Biochemist: What surface does this 70-residue minibinder cover on the tRNA (cytidine(56)-2'-O)-methyltransferase of Haloarcula marismortui?

The target is: MKDSPQVTVLRLGHRPGRDERMTTHVGLTARALGADKVVLANAARNQADTVIDITDRFGGPFDVASTEEPKRLIRDFEGRVVHLTMYGEPVQEVEADVREANTAEPLLVVVGAEKVPFEVYEHADWNVGVTNQPHSEVASLAVFLDRLFEGRELDREWENPDRVVVPQETGKRVVDPDEE

The starting binder is: MSEKARRLLASGTEEGEKLRRLLRMFERYLRKHNMTSEEFVKAFENGEFAKENDGFPEFAYRLVKKLEED

In silico complex, binder last:
């Protein structure tokens, strides 16, 4: 969000043939719900390209990057680290502390994968659960970001869109802003 | 638990606070599965978590072993 330190989402891993929808939705959710950047695995190039295309068409700012060394990225991150995991502390018990930290420092929000290395659990400043029940990483990310930003992300205005979504009572209308 | 770990857990440092958070996470896991720490360690060493290992049992085991280091 514009008036706070950067929030970056990192998805651990990407299995071709298995993770395409999940990886794409992590990227799109991060963009739509107020994060500034998503980092995806190098193997997820098509998914990164999709998020870049959506950003170009519907506006930004939003950065898409990739990495081959996610554990190194986590270790070297100059800010605070949140790992979303069903084993974590309940989000409602820690969100105020995370929010306060993010007023002064960048935040890395780590999601995925099917098997999480020891170093991710250990290095995180918070391991946070959006409920302690199994569900999707996208759902965890969405709830966490909305609580982090306290709904301010839902009214975000987008810069330099090729297309504008005009809300309507039923459905939506997508227009080119230059043709309005 | 080693004396080094005991001192760290009692400290007011950021490292101590992180360790307390990790232990609370492990303790919550144990309660959910109705296990003691000793039962968990035995079960892990007997391979009882091999089938559905999402990384947390391995994390918990390494945490316990790390707390035993001087």
């Amino acid at each position: 969000m514009k008036d706070s330190p950067q929030v970056t989402v990192l998805r651990l891993g990407h299995r071709p043939g298995r993770d395409e929808r999940m990886t794409t939705h992590v990227g799109l959710t991060a963009r739509a719900l107020g994060a500034d950047k998503v980092v995806l695995a190098n193997a997820a190039r098509n998914q990164a390209d999709t998020v870049i295309d959506i950003t170009d068409r519907f506006g930004g700012p939003f950065d898409v990057a990739s990495t081959e060394e996610p554990k190194r990225l986590i270790r070297d991150f100059e800010g605070r680290v949140v790992h979303l995991t069903m084993y974590g502390e309940p989000v409602q018990e820690v969100e105020a502390d995370v929010r306060e930290a993010n007023t002064a420092e960048p935040l890395l929000v780590v999601v995925g994968a099917e098997k999480v290395p020891f170093e991710v659990y250990e290095h995180a400043d918070w391991n946070v659960g959006v409920t302690n029940q199994p569900h999707s990483e996208v759902a965890s990310l969405a709830v966490f970001l909305d609580r982090l930003f306290e709904g301010r992300e839902l009214d975000r205005e987008w810069e330099n869109p090729d297309r504008v979504v005009v809300p309507q009572e039923t459905g939506k209308r997508v227009v080119d802003p230059d043709e309005e | 638990m080693s004396e080094k770990a005991r001192r760290l857990l009692a400290s007011g440092t950021e490292e101590g606070e992180k360790l307390r958070r990790l232990l609370r996470m492990f303790e919550r896991y144990l309660r959910k599965h109705n296990m003691t720490s000793e039962e968990f360690v035995k079960a892990f060493e007997n391979g009882e978590f091999a089938k559905e290992n999402d990384g947390f049992p391995e994390f918990a085991y390494r945490l316990v072993k790390k707390l035993e280091e001087d």

Structural biologist: A patch of loops, helix and strand, where the target's aromatic Tyr87, Phe118 and Tyr121 lie among charged residues such as Glu89, Lys115 and Glu122. Every structure and outcome here is computed, and none is measured. Each step is compared with the baseline, the best design so far.

Biochemist: Does the binder change F59W retain, exceed or fall short of the starting binding?

Structural biologist: It is predicted to fall far short. In helix 4, tryptophan rests against target Phe118 and Tyr121 as phenylalanine does, but binder Glu58 loses its salt bridge to target Lys115. The larger ring may unsettle its neighbours.

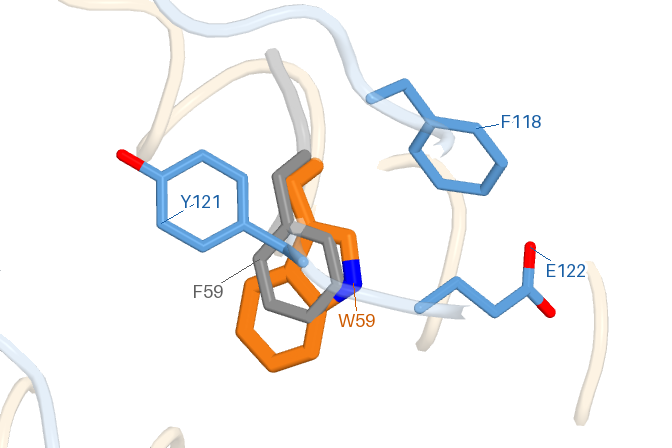
F59W, with the old side chain gray, the new one orange, and target Phe118, Tyr121 and Glu122 blue. Throughout, dashed lines are the polar contacts of just the one model drawn; the discussion ignores those that don't recur across predictions.

Biochemist: R21K+K32Q+G55V: keep or toss?

Structural biologist: Toss; predicted binding worsens greatly. In helix 2, binder Arg21 lies against target Trp126 and pairs with Glu89, whereas lysine only grazes the surface. Binder Gln32 drops a hydrogen bond to target Asn132. Binder Val55 reaches target Ala113 and Pro117, but the adjacent binder Asp54 loses its backbone bond to target Val116. No single change can be blamed.

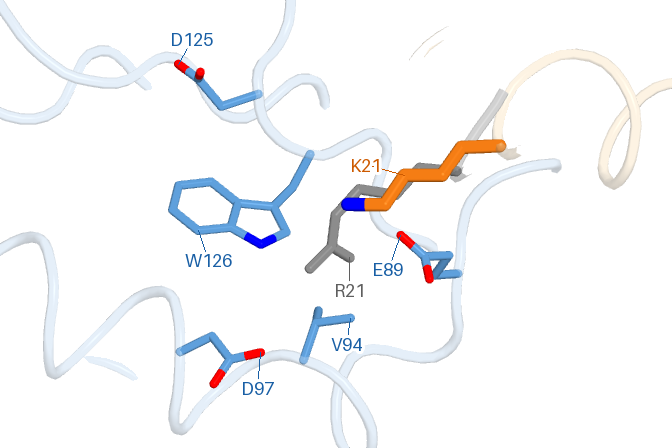
R21K near target Glu89, Asp125 and Trp126.

Biochemist: In what direction, if any, would K18Y move binding?

Structural biologist: Downward, in the prediction. This helix 2 position trades a hydrogen bond to the target's His123 backbone for bonds to its Glu122 and Ala124 backbone. Meanwhile binder Met25 loses packing, and Asp54 a hydrogen bond, with target Tyr87, which may outweigh the gain.

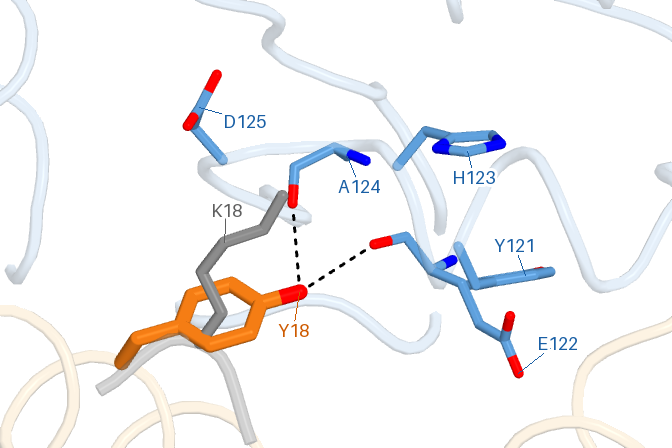
K18Y beside target residues Tyr121 through Asp125.

Biochemist: How does F59M compare with the baseline?

Structural biologist: Its modelled binding falls short. Methionine still meets target Phe118 and Tyr121, but the salt bridge to target Lys115 goes again. With both replacements doing worse, phenylalanine's size and flat shape seem to suit this spot.

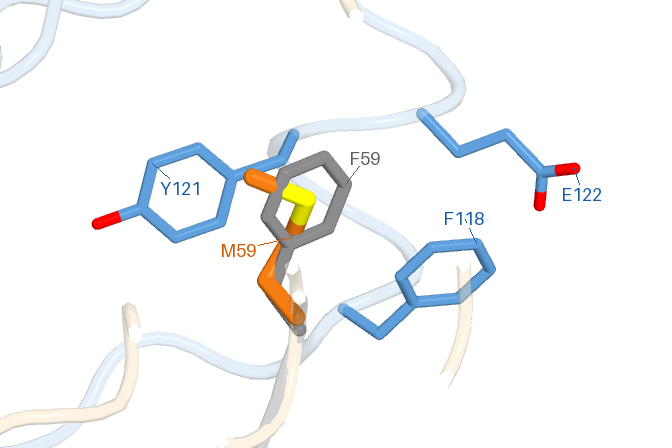
F59M with target Phe118, Tyr121 and Glu122.

Biochemist: Keep or toss F26L?

Structural biologist: Keep; predicted binding improves slightly, making this the baseline. Neither side chain at this helix 2 position steadily touches the target. Binder Glu14 gains a salt bridge to target Arg80, while binder Lys32 loses its bond to target Asn132, so the benefit is presumably indirect.

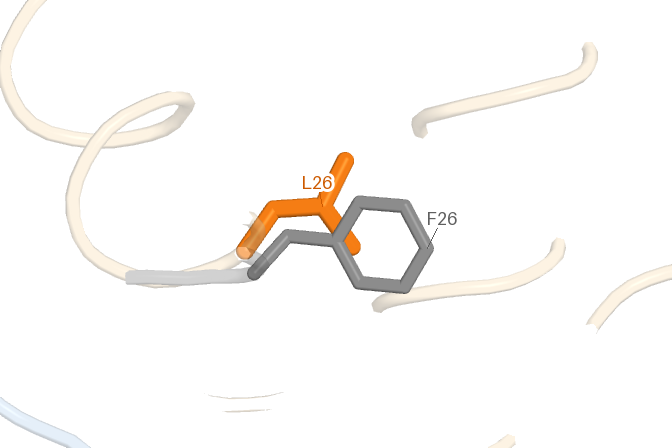
F26L, with no target residue close enough to draw.

Biochemist: Which way does R28W+N53E+L63M move binding?

Structural biologist: Downward, as computed. Binder position 28 swaps a hydrogen bond to the target's Gly88 backbone for packing against its Tyr87 and Asn132. Binder Met63 settles against target Phe118, and loop position 53 still hardly makes contact. The links to target Arg80 and Val116 disappear, so the added packing may come at the cost of polar contacts.

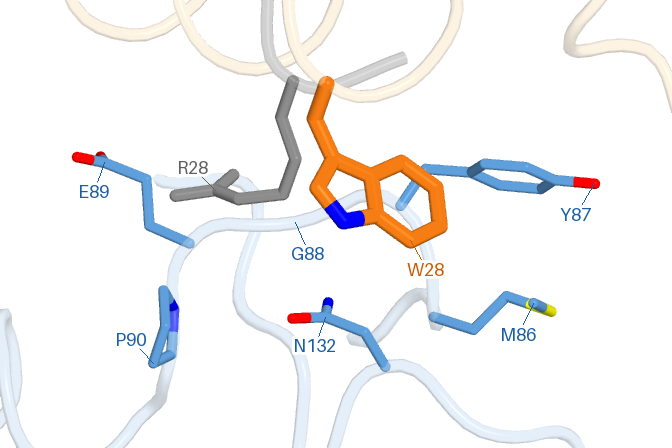
R28W near target Tyr87, Gly88 and Asn132.

Biochemist: Does L22Q+E48A+N53S match, exceed or trail the baseline?

Structural biologist: It far exceeds it in predicted binding and becomes the baseline. Where binder Leu22 leans on target Glu122, glutamine hydrogen-bonds to that residue's backbone. In the binder's loop, Ser53 sits against target Lys115, and position 48 stays out of contact. Binder Asp54 gives up its hydrogen bond to target Tyr87 for bonds to target Tyr121 and the Val116 backbone. Better polar matching is a plausible reason, but the credit belongs to the trio.

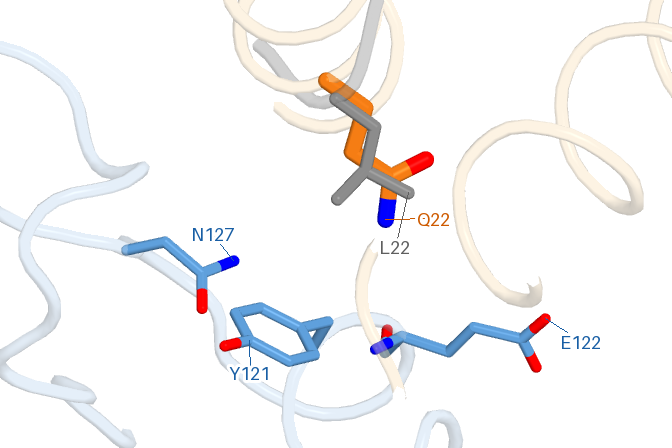
L22Q with target Tyr121, Glu122 and Asn127.

Biochemist: Is R21H+D54Y+F56N one to keep or toss?

Structural biologist: Toss; expected binding is much worse, and the binder cannot be placed reliably. Together these remove binder Arg21's reach to target Trp126, binder Asp54's hydrogen-bonding carboxylate, and binder Phe56's ring against target Tyr87 and Tyr121. Any of those losses could matter.

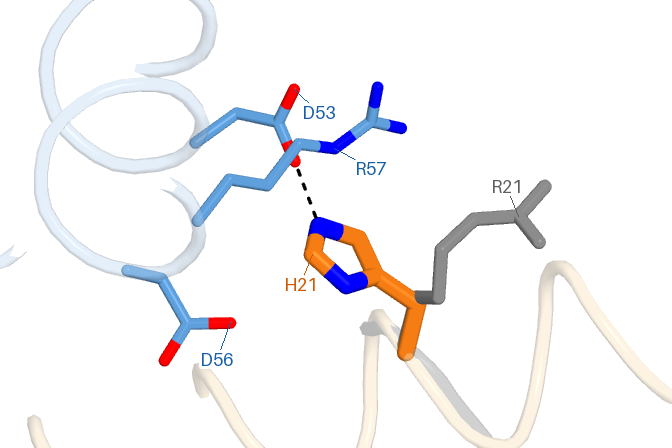
R21H, with the old binder laid onto the new pose, near target Asp53, Asp56 and Arg57.

Biochemist: Where does K32Q alone move binding?

Structural biologist: Nowhere much, by prediction, so the baseline stands. Neither lysine nor glutamine holds a target contact here. That doesn't clear this change in the earlier trio, where binder Lys32 still has a bond to lose.

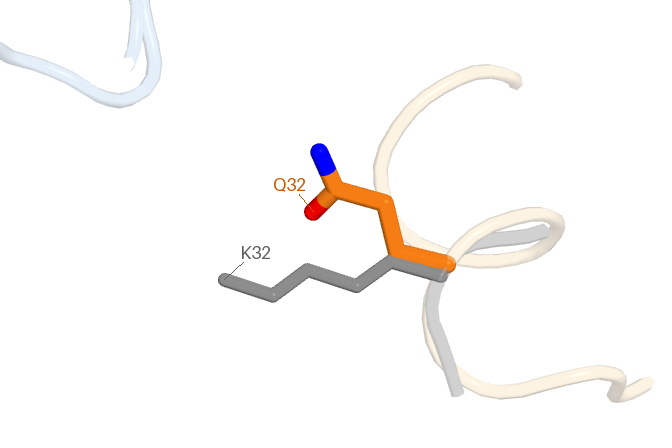
K32Q, with no target residue near enough to show.

Biochemist: Does M25I retain, exceed or fall short of baseline binding?

Structural biologist: It is predicted to exceed it slightly and is carried forward. In helix 2, isoleucine preserves methionine's packing against target Gly88 and Asn127 and adds Glu89. Its branched, less flexible side chain may fit more snugly.

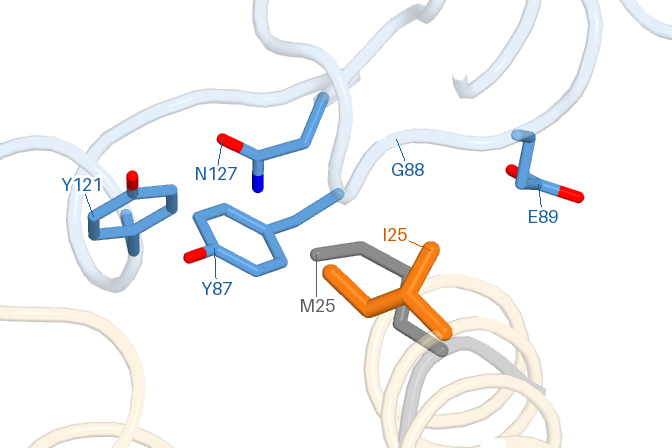
M25I among target Gly88, Glu89 and Asn127.

Biochemist: E27L: keep or toss?

Structural biologist: Either; computed binding is about the same, and the baseline keeps glutamate. This helix 2 position has no lasting target contact either way. Binder Asp54 loses its bond to target Val116 without evident cost.

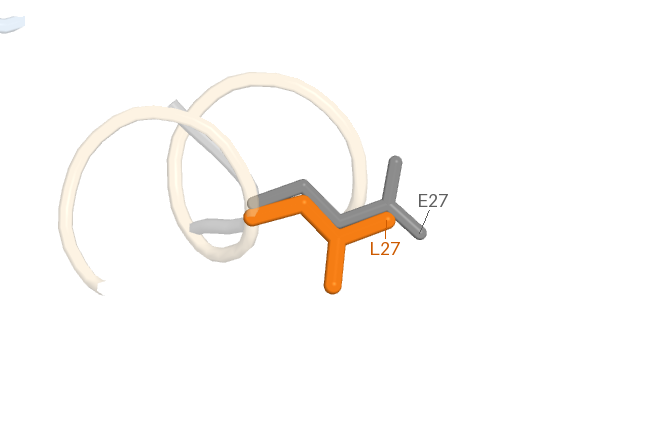
E27L, with no target residue within drawing range.

Biochemist: In what direction does E14D+S53P+G55Q take binding?

Structural biologist: It stays about level in the prediction, so these aren't adopted. The shorter binder Asp14 loses the salt bridge to target Arg80 but also escapes the like charge of target Asp125. Binder Pro53 only brushes target Lys115, while binder Gln55 keeps the backbone bond to target Val116 and adds contacts with Pro117 and Phe118. Gains and losses may cancel.

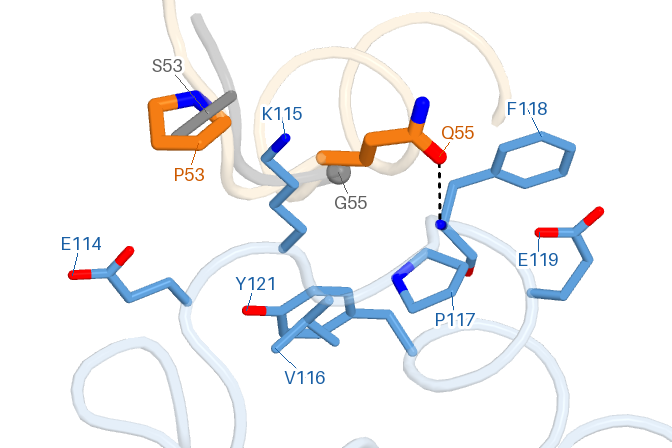
G55Q+S53P beside target Lys115, Val116, Pro117 and Phe118.

Biochemist: How does I25K stand against the baseline?

Structural biologist: Its predicted binding falls far short, with no dependable placement on the target. Isoleucine packs against target Gly88, Glu89 and Asn127, and methionine also fits there, so burying a charge is probably costly, even near a glutamate.

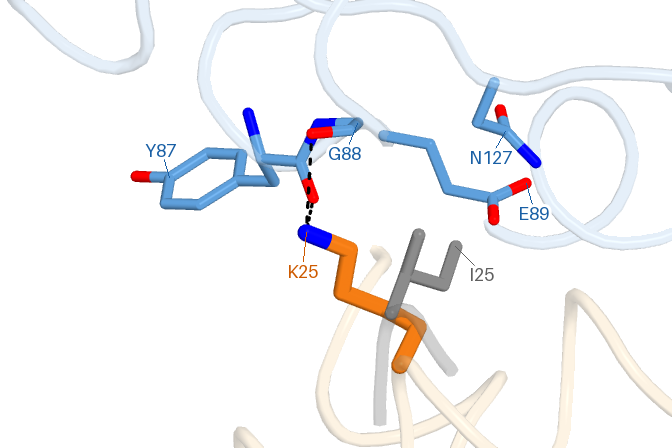
I25K with target Tyr87, Gly88, Glu89 and Asn127.

Biochemist: Keep or toss E14W+D54M+E58W?

Structural biologist: Toss; modelled binding worsens. Binder Trp14 replaces a salt bridge with packing across target Arg80, Asp125 and Trp126, and binder position 58 still meets target Phe118. Binder Met54 also contacts Phe118, but lacks aspartate's hydrogen bonds to target Val116 and Tyr121, and binder Gly55 loses its backbone bond. Added bulk apparently doesn't repay those losses.

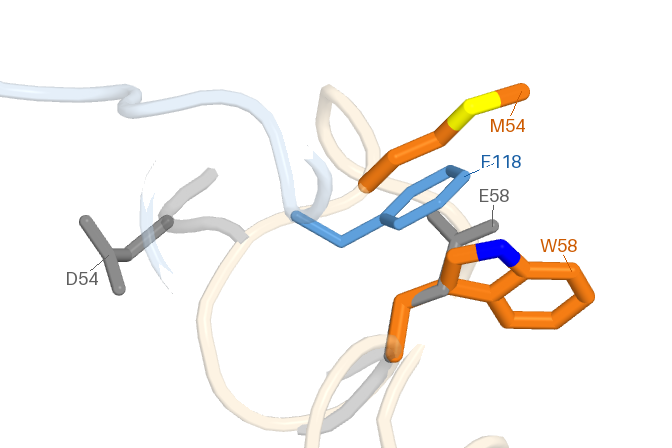
D54M+E58W near target Phe118, with the old binder laid onto the new pose.

Biochemist: Which way, if any, would R24H shift binding?

Structural biologist: It is expected to stay put, and arginine remains. In helix 2, histidine replaces the salt bridge to target Glu89 with a hydrogen bond and packing, which seem to serve about as well.

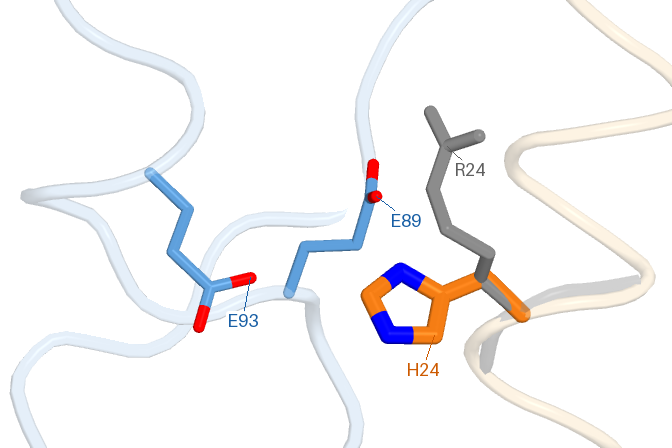
R24H with target Glu89 and Glu93.

Biochemist: Does R21N+Y29V+G55Y match, beat or trail the baseline?

Structural biologist: It trails far behind in predicted binding, and the pose is too uncertain to read contacts from. In the baseline, binder Arg21, Tyr29 and Gly55 engage target Trp126, Tyr87 and Val116, respectively. Shortening the first two may remove support and enlarging the third may crowd the interface, but the effects can't be separated.

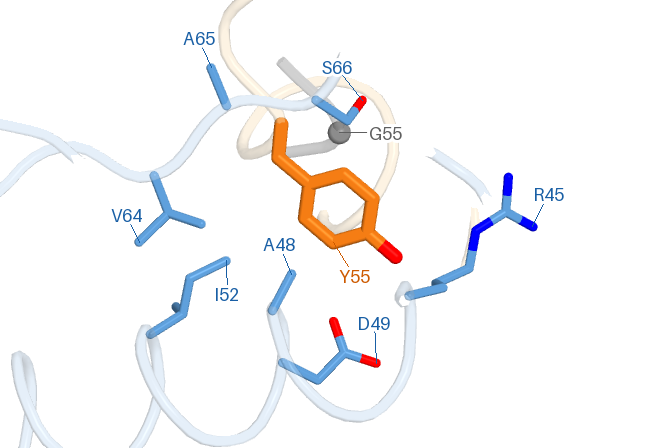
G55Y, with the old binder laid onto the new pose, near target Arg45, Asp49 and Ile52.

Biochemist: Does V41A move binding up, down or neither?

Structural biologist: Neither, as predicted, so valine stays. This helix 3 position makes no consistent target contact with either side chain.

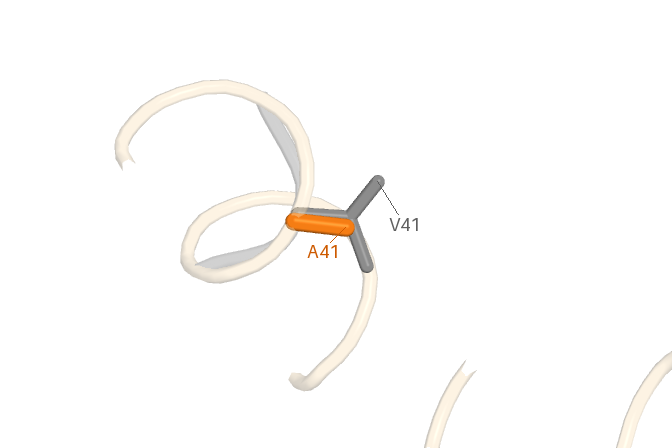
V41A, with no target residue close enough to appear.

Biochemist: Which design is best overall?

Structural biologist: The one carrying L22Q+M25I+F26L+E48A+N53S. It is predicted to bind far better than the start, with a confidently modelled interface.

Its sequence is: MSEKARRLLASGTEEGEKLRRQLRILERYLRKHNMTSEEFVKAFENGAFAKESDGFPEFAYRLVKKLEED

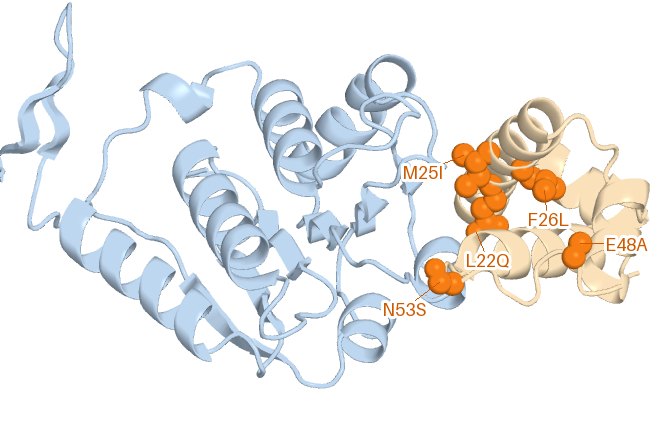
The whole final complex, with the target pale blue, the binder pale orange, and side chains that differ from the start as orange spheres.

Biochemist: So what does this target want from a binder?

Structural biologist: The predictions favor an aromatic centre with well-matched polar contacts around it. Binder Tyr29, Phe56 and Phe59 cover the target's Tyr87, Phe118 and Tyr121, with phenylalanine preferred over tryptophan or methionine at 59. Binder position 25 does best with hydrophobic isoleucine, and leucine helps slightly at 26.

Around that centre, the favored design has binder Arg21 against target Glu89 and Trp126, binder Gln22 bonding to the target's Glu122 backbone, and binder Ser53, Asp54 and Gly55 following the target's Lys115, Val116 and Tyr121. Those preferences are less certain because they come from grouped changes. Binder positions 24, 27, 32 and 41 tolerate the replacements tried.

The predictions argue against lysine at 25, tyrosine at 18, combinations that remove binder Arg21 or Asp54, and bulky additions that gain packing by giving up the surrounding hydrogen bonds.